Researcher: A phenylalanine juts from a helix in the middle of this site, beside an exposed strand edge. The target is the acyl-coenzyme A thioesterase PaaI from Crocinitomicaceae: MQPVKEISKAKMQRMLWMLGIFKIPLLAFCRPKLVSISEKEVTIGIHLRRRTRNHLGSMYFGALSVGADVSGGILAFYFAERYGLKISFAFKSFEAQFHKRAETDVTFHCTEGDKIKDLVMKAKDLGERQNEKVEIFAKDKSGTIVASFLLELSVKVK

The starting minibinder is: GLSKREVLALLLLLADIISESDDPEEIKEVDRIAKELASAYEGASFDYDPDTGEVSIRVEFDN

Backbone model:
Amino acid sequence: MQPVKEISKAKMQRMLWMLGIFKIPLLAFCRPKLVSISEKEVTIGIHLRRRTRNHLGSMYFGALSVGADVSGGILAFYFAERYGLKISFAFKSFEAQFHKRAETDVTFHCTEGDKIKDLVMKAKDLGERQNEKVEIFAKDKSGTIVASFLLELSVKVK
Amino acid sequence: GLSKREVLALLLLLADIISESDDPEEIKEVDRIAKELASAYEGASFDYDPDTGEVSIRVEFDN
């Protein structure tokens, strides 16, 4: 199946804002920023601010988990929009390893765009809900991986 | 009972408490509480590695 349209970063950022404003207040509270997005990968940023920082100056694990959720999920909607599909999306499972305290701004990296594209297309082709696990890595400003996530995406095409 | 999203939120909170603590007895007690919470729900787990300080959390959202 050929893509229907190219999708701008600005459109995906607006989708993220609308989701945070109307559906997921914790997402809005953490203010995740879309740094970059392509067919292959996405990078989401969360600033270490008073709203995301504990009393010792580290980012809350809940804020890190928001960054992971956005990073793992946004590519499914990117492909849905690009191919003119409407999808039902949920997480089936969440797995996290917190390695180090995050004492700077954090970026969240998902480089499994091919896997997520295949997930969405398989859901379309089979007409059934499909699941896939994807890796996300949270990095501090020095490039150190402070947390690792394995998120199981669940997608059905409407 | 709690939903699995609520279980995850509580496990993340308990992990933050461990991460912020310098009291070995507090860490031990919070680890115990987190493991107990996770064990009450199928598909949930909590692990704290005292040698590395790493916390691992897993939650399945479907029953």

Modeller: That residue is the target's Phe61, and the binder's first helix lies against it. The binder's second strand pairs with the target's edge, from Lys92 to Phe98. Every structure and outcome here is computed, not measured in an assay. Each round makes replacements in the reference, the best binder so far.

Researcher: The first round makes E54M and F61L. Binder Glu54 hydrogen-bonds to target His99, and the binder's own Phe61 covers target Phe91 through Phe94. Do these make a weaker binder?

Modeller: Yes, it is predicted weaker. Met54 touches target Gln97 and His99 without the hydrogen bond, and Leu61 packs only against Phe91 and Ser93. Either loss could matter.

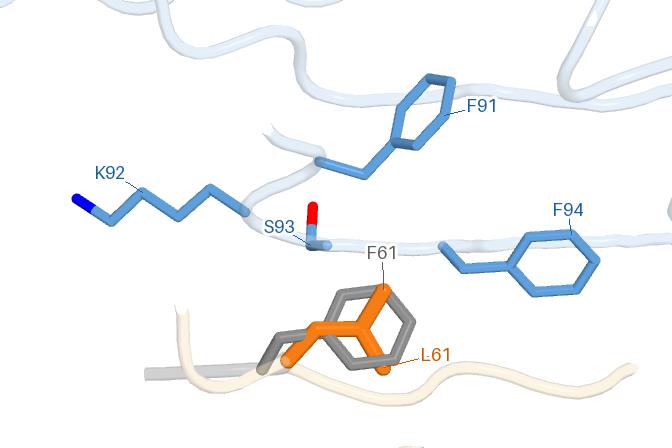
F61L beside target Phe91 to Phe94, with the old side chain gray, the new one orange and target residues blue. Throughout, dashed lines are the polar contacts of just the one model drawn; only those that persist from model to model count as bonds in the text.

Researcher: Sort L12A with E54Q: stronger, weaker or no change. Binder Leu12 sits against target Phe61 and Phe98, and Glu54 against His99.

Modeller: Much weaker, by prediction. Gln54 keeps the hydrogen bond, but Ala12 no longer reaches target Phe98, probably leaving a hollow between the aromatic rings.

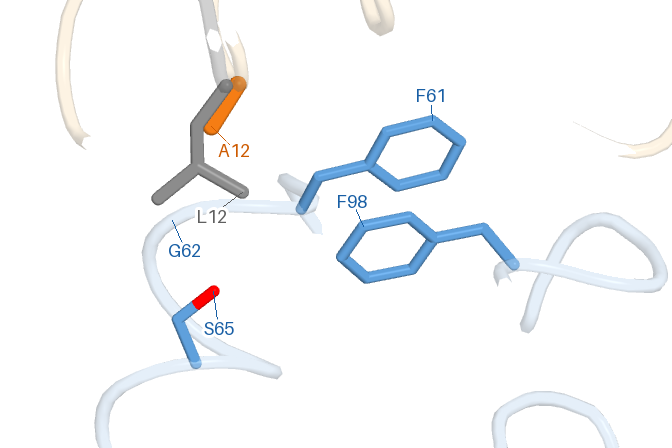
L12A with target Phe61, Gly62, Ser65 and Phe98.

Researcher: How would A15V and E20L change engagement? Binder Ala15 touches target Phe61, while Glu20 hydrogen-bonds to Asn54 and His55 and touches Leu56.

Modeller: They weaken modelled engagement. Leu20 keeps those neighbours without the hydrogen bonds, and the bulkier Val15 may crowd target Phe61.

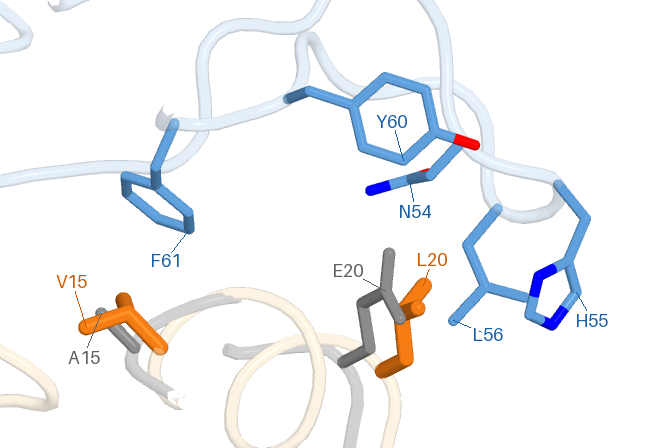
E20L and A15V near target Asn54, His55, Leu56 and Phe61.

Researcher: Binder Leu8 rests on target Phe94, and Val55 on Phe98. Might L8D with V55Y weaken binding?

Modeller: Yes, greatly, in the prediction. Tyr55 reaches target Phe61 as well, but Asp8 puts a charge against Phe94. Burying that carboxylate is plausibly costly.

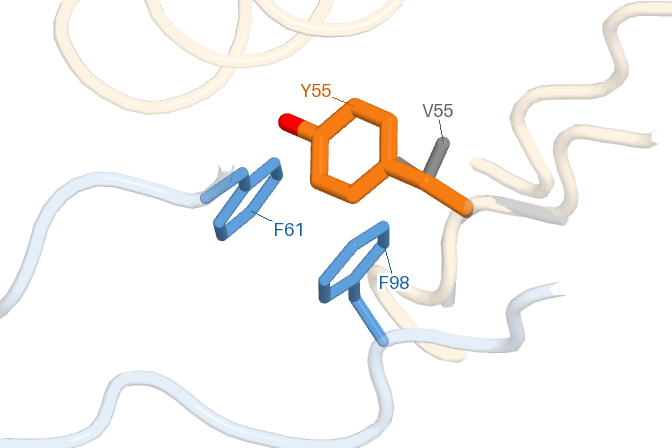
V55Y with target Phe61 and Phe98.

Researcher: Where do R5I, S56Y and F61D fall? Binder Arg5 forms a salt bridge with target Asp69, Ser56 grazes Ala96 and Gln97, and Phe61 covers Phe91 through Phe94.

Modeller: Under much weaker predicted binding. Ile5 finds target Phe91 and Tyr56 hydrogen-bonds to Glu95, but the salt bridge goes and Asp61 contacts only Lys92. Losing the ring's coverage probably contributes.

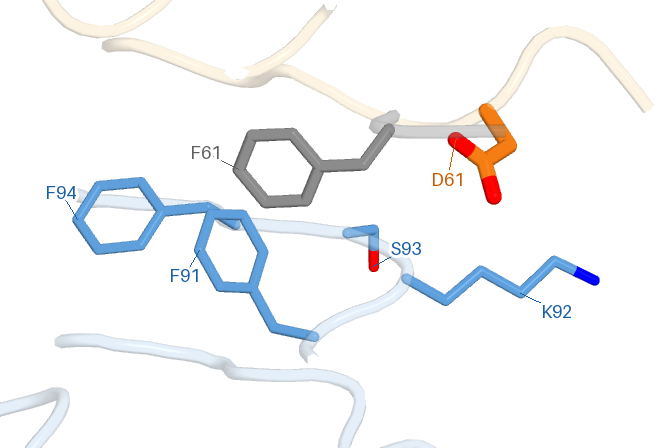
F61D beside target Phe91 to Phe94.

Researcher: What do A15K and D16N do to engagement? Binder Ala15 and Asp16 both touch target Phe61, and Asp16 also bonds to its backbone and touches Tyr60.

Modeller: Computed engagement weakens. Lys15 touches target Phe98 instead, and Asn16 loses the hydrogen bond and Tyr60. Binder residues 19 and 20 shed contacts too, suggesting a shifted helix.

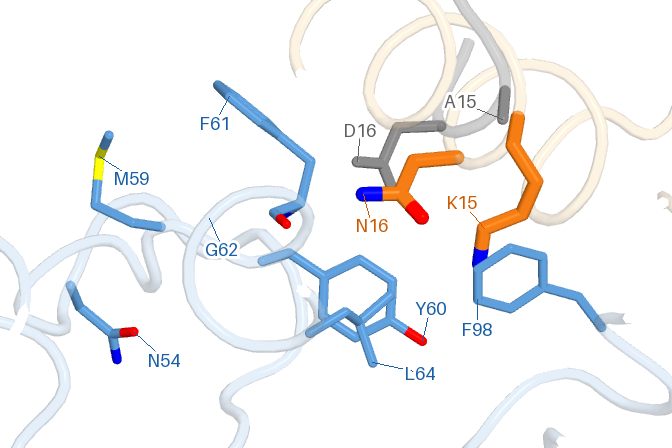
D16N and A15K near target Tyr60, Phe61 and Phe98.

Researcher: I wonder whether L12Y with E54D binds more weakly. Binder Leu12 lies against target Phe61 and Phe98, and Glu54 bonds to His99.

Modeller: Far more weakly, as modelled. Yet Asp54 keeps its bond, and Tyr12 adds target Gly62, Phe94 and a hydrogen bond to Ser65. The contacts don't explain this one.

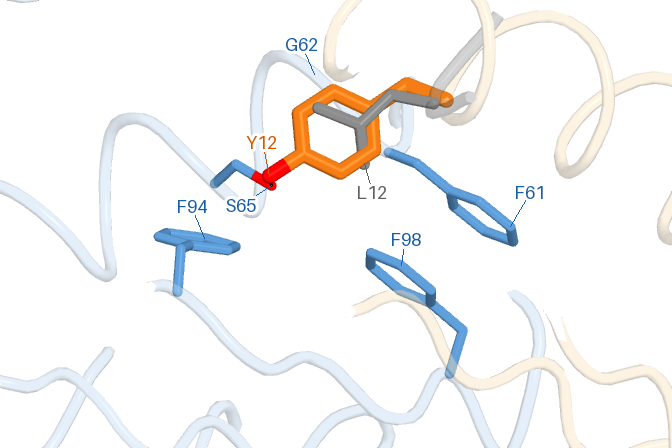
L12Y among target Phe61, Gly62, Ser65, Phe94 and Phe98.

Researcher: Classify A15V with I57V. Binder Ala15 touches target Phe61, and Ile57 pairs backbones with Ala96.

Modeller: Predicted much weaker. The pairing holds, Val15 adds target Phe98, and binder Glu20 gains a salt bridge to Arg101. However, binder Leu12 loses target Phe61 and Val55 loses Phe98, so the hydrophobic core seems disturbed.

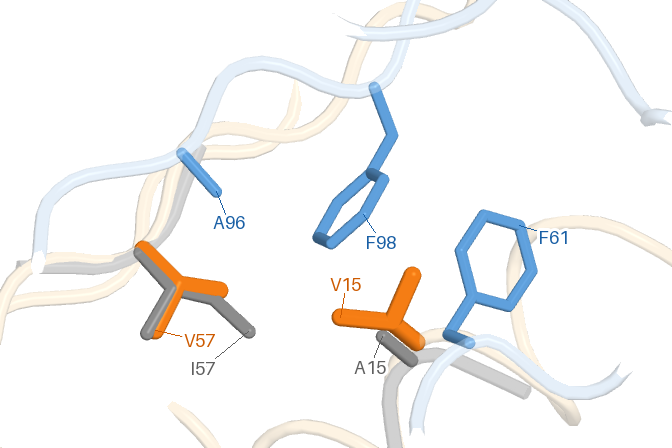
I57V and A15V with target Phe61, Ala96 and Phe98.

Researcher: How does engagement respond to E20Y and I57Y? Binder Glu20 bonds to target Asn54 and His55, and Ile57 to Ala96.

Modeller: It drops sharply in the model. Tyr20 trades its hydrogen bonds for contact with target Ser58 and Arg101, and Tyr57 reaches Ser65, Phe94 and Phe98. Binder Leu8 and Val55 lose their packing, perhaps displaced by that ring.

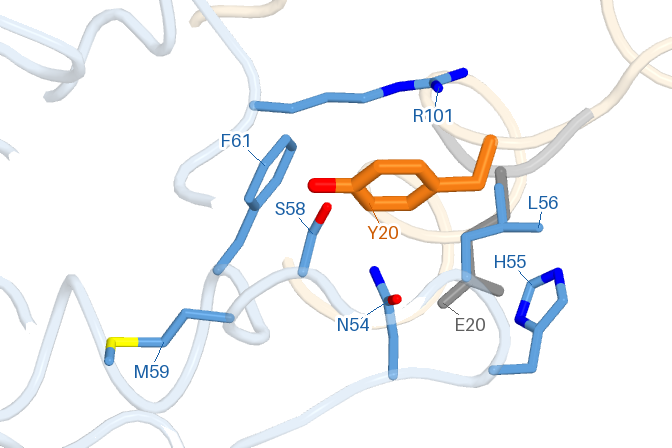
E20Y near target Asn54, His55, Leu56, Ser58 and Arg101.

Researcher: Binder Leu8, Leu12 and Val55 together cover target Phe61, Phe94 and Phe98. Would L8F, L12K and V55L give a weaker binder?

Modeller: Yes, a far weaker one is expected. Phe8 stays on target Phe94 and Leu55 adds Phe61, but Lys12 makes only glancing contact. A charged side chain probably suits this greasy patch poorly.

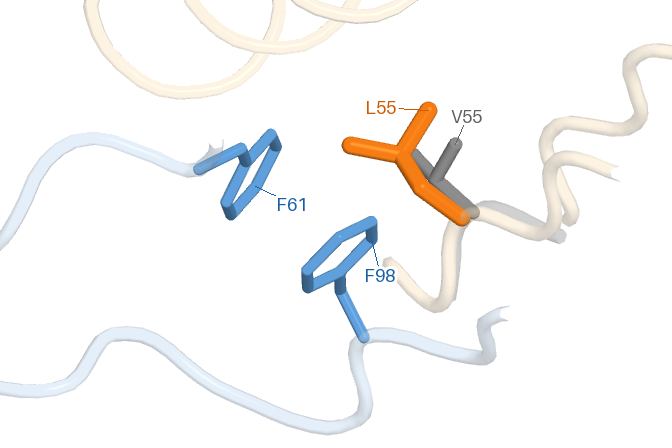
V55L with target Phe61 and Phe98.

Researcher: Which bin takes L8K, L12Y and F61M? Binder Leu8 touches target Phe94, Leu12 touches Phe61 and Phe98, and binder Phe61 spans Phe91 through Phe94.

Modeller: Much weaker, computationally. Lys8 bonds to target Ser65 and Asp69, and Tyr12 adds Ser65, while Met61 loses Phe91 and Ser93. The polar gains apparently cannot offset the altered hydrophobic packing.

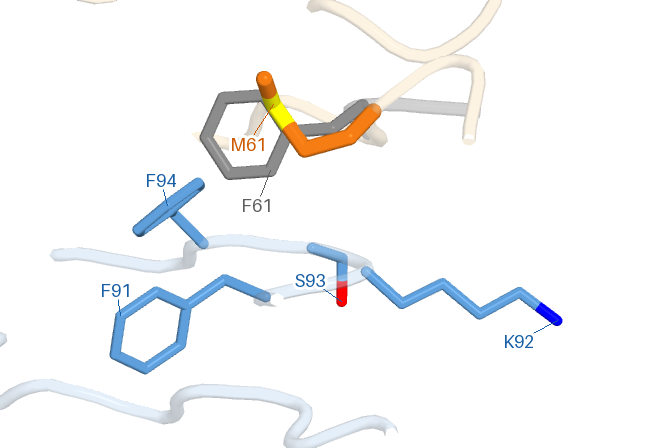
F61M beside target Phe91 to Phe94.

Researcher: What happens to engagement with R5Y and L12A? Binder Arg5 pairs with target Asp69, and Leu12 contacts Phe61 and Phe98.

Modeller: Predicted engagement falls steeply. The binder cannot be placed reliably, so there are no contacts to interpret.

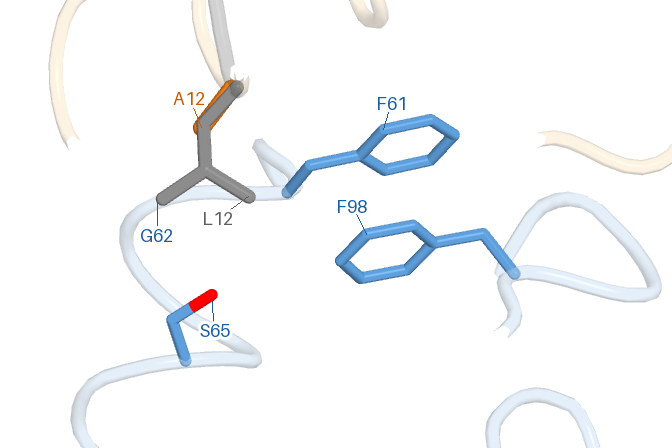
L12A with target Phe61, Gly62, Ser65 and Phe98.

Researcher: Do E20M, D47N and S56A weaken the binder? Its Glu20 lies along target Asn54, His55 and Leu56, Asp47 has no lasting contact, and Ser56 brushes Ala96 and Gln97.

Modeller: No, it is predicted stronger, and becomes the reference. Met20 packs on the same loop, Asn47 and Ala56 add no contacts, and binder Glu54 gains a hydrogen bond to target Gln97. Flexible methionine may fit the loop well, but no replacement is isolated.

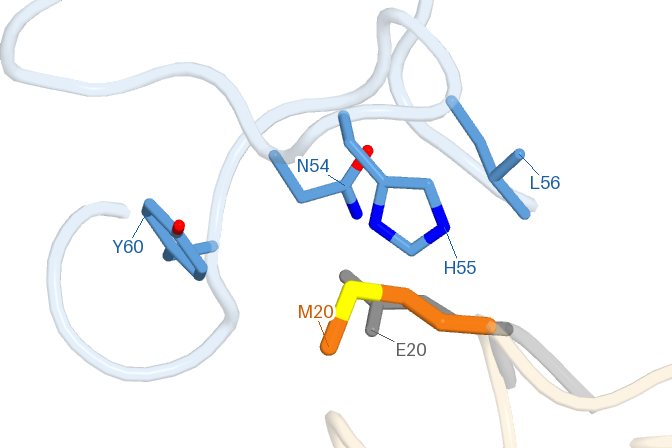
E20M beside target Asn54, His55, Leu56 and Tyr60.

Researcher: Sort L13R with V55I. Binder Leu13 has no regular target partner, while Val55 packs against Phe98 and bonds to its backbone.

Modeller: Stronger by prediction, so both carry forward. The partners are unchanged, leaving the cause uncertain. Isoleucine may fill more space while retaining valine's strand-friendly branching, and arginine may suit an exposed position.

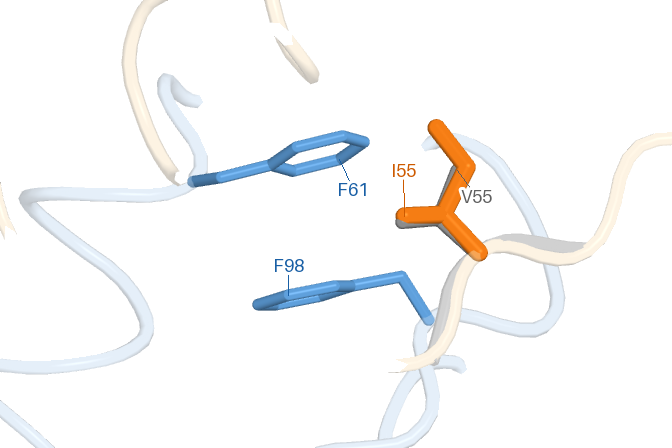
V55I with target Phe61 and Phe98.

Researcher: How would A56I and R58T affect engagement? Binder Ala56 skims target Ala96 and Gln97, and Arg58 forms a salt bridge with Glu95, near the like-charged Lys133.

Modeller: They reduce it in the model. Ile56 packs against target Gln97, but Thr58 hardly reaches Glu95. The lost salt bridge is a likely cost.

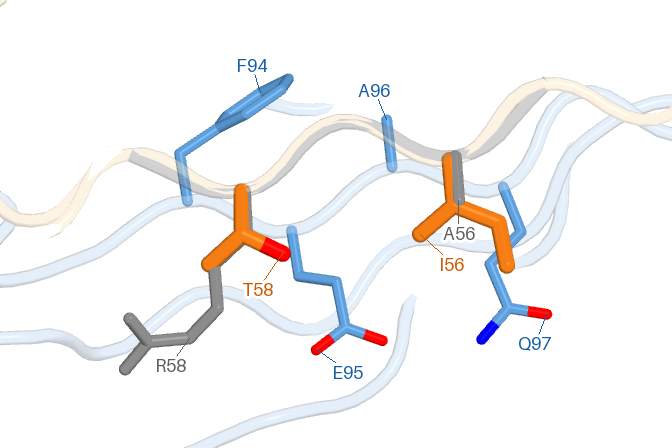
R58T and A56I along target Phe94 to Gln97.

Researcher: Is binding weaker with L12N and F61W? Binder Leu12 meets target Phe61 and Phe98, and binder Phe61 covers Phe91 through Phe94.

Modeller: Yes, predicted binding is weaker. Asn12 bonds to target Ser65 but loses Phe98, and Trp61 loses Phe91. Each gives up an aromatic partner, which may explain it.

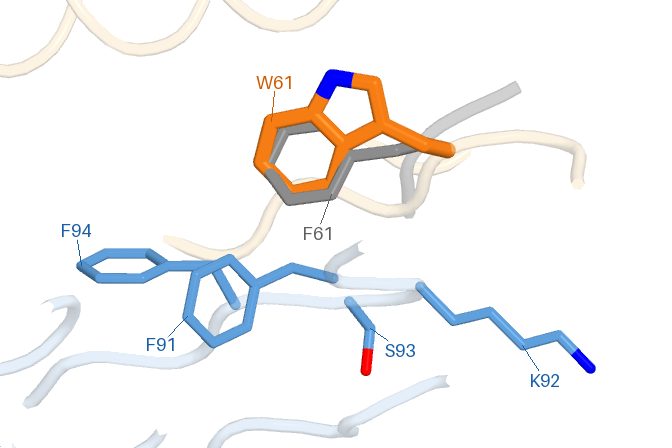
F61W beside target Phe91 to Phe94.

Researcher: And the bin for L12N with E60Y? Binder Leu12 has those two rings, and Glu60 just brushes target Lys92 and Ser93.

Modeller: Much weaker, as computed. Tyr60 packs against target Ser93, while Asn12 leaves both rings to hydrogen-bond with the target's Tyr60. That suggests the helix has lost its seat.

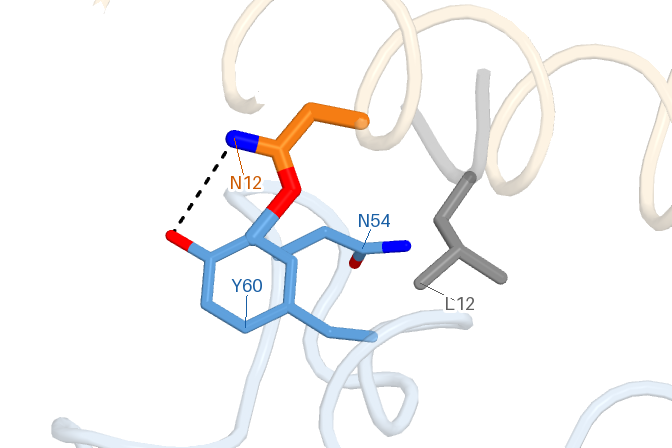
L12N with target Asn54 and Tyr60, the old binder laid onto the new pose.

Researcher: How do R5E and A15G alter engagement? Binder Arg5 has its salt bridge to target Asp69, and Ala15 touches Phe61.

Modeller: They strengthen predicted engagement, giving a new reference. Glu5 has no stable partner, Gly15 only grazes target Phe61, and binder Asn63 gains Ala90. Glycine might let the helix settle closer, though the contacts don't establish a cause.

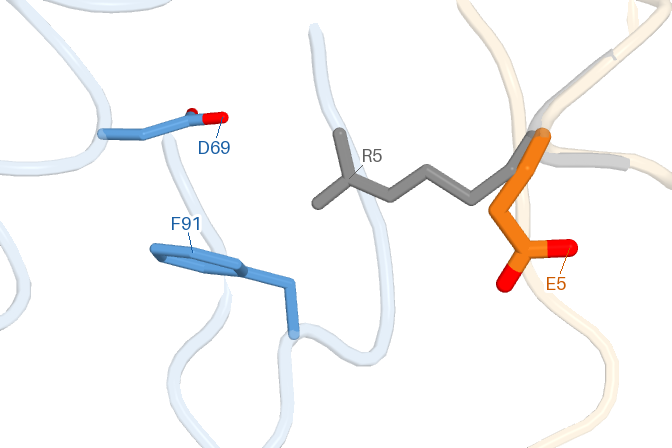
R5E with target Asp69 and Phe91.

Researcher: Binder Leu12 and Ile55 now both contact target Phe61 and Phe98. Would L12Q with I55Y weaken binding?

Modeller: Yes, the prediction is far weaker, with no trustworthy placement. Polarity at 12 or bulk at 55 could disrupt that shared packing.

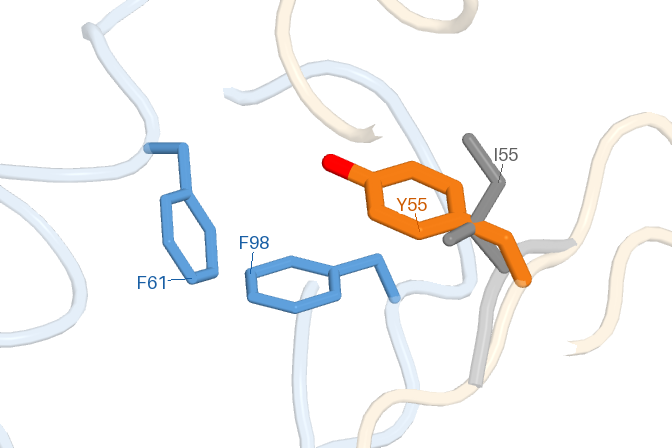
I55Y with target Phe61 and Phe98.

Researcher: Which design is best overall?

Modeller: The one carrying R5E, L13R, A15G, E20M, D47N, V55I and S56A. It has a confidently modelled interface and far stronger predicted binding than the start: GLSKEEVLALLLRLGDIISMSDDPEEIKEVDRIAKELASAYEGASFNYDPDTGEIAIRVEFDN

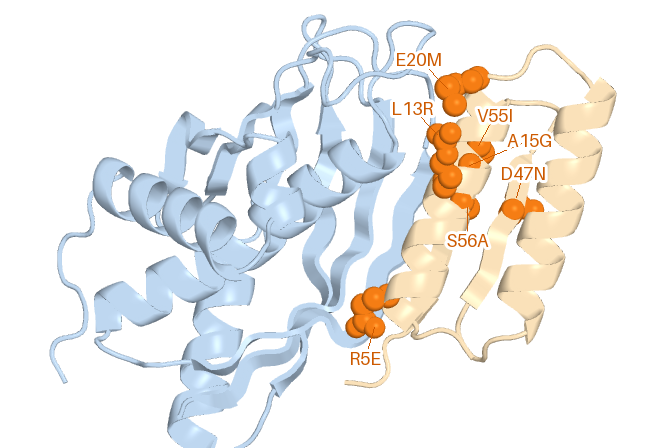
The final complex, target pale blue and binder pale orange, with side chains that differ from the start as orange spheres.

Researcher: What does this target want from a binder?

Modeller: The predictions favor a strand pairing binder residues 55, 57, 59 and 61 with target Phe98, Ala96, Phe94 and Lys92. They favor aliphatic side chains around the target's rings: Leu8 on Phe94, Leu12 and Ile55 on Phe61 and Phe98, and Ile57 alongside. Binder Phe61 covers target Phe91 through Phe94, and Met20 lies on the Asn54 to Leu56 loop. Polar support comes from binder Asp16 to the target's Phe61 backbone, Glu54 to His99, and Arg58 to Glu95, while the Asp69 salt bridge appears dispensable.

They favor keeping binder position 15 small, and disfavor charge at 8, tyrosine at 55 or 57, and every tested replacement of binder Leu12 or Phe61. Since replacements always came in groups, these individual preferences remain inferences.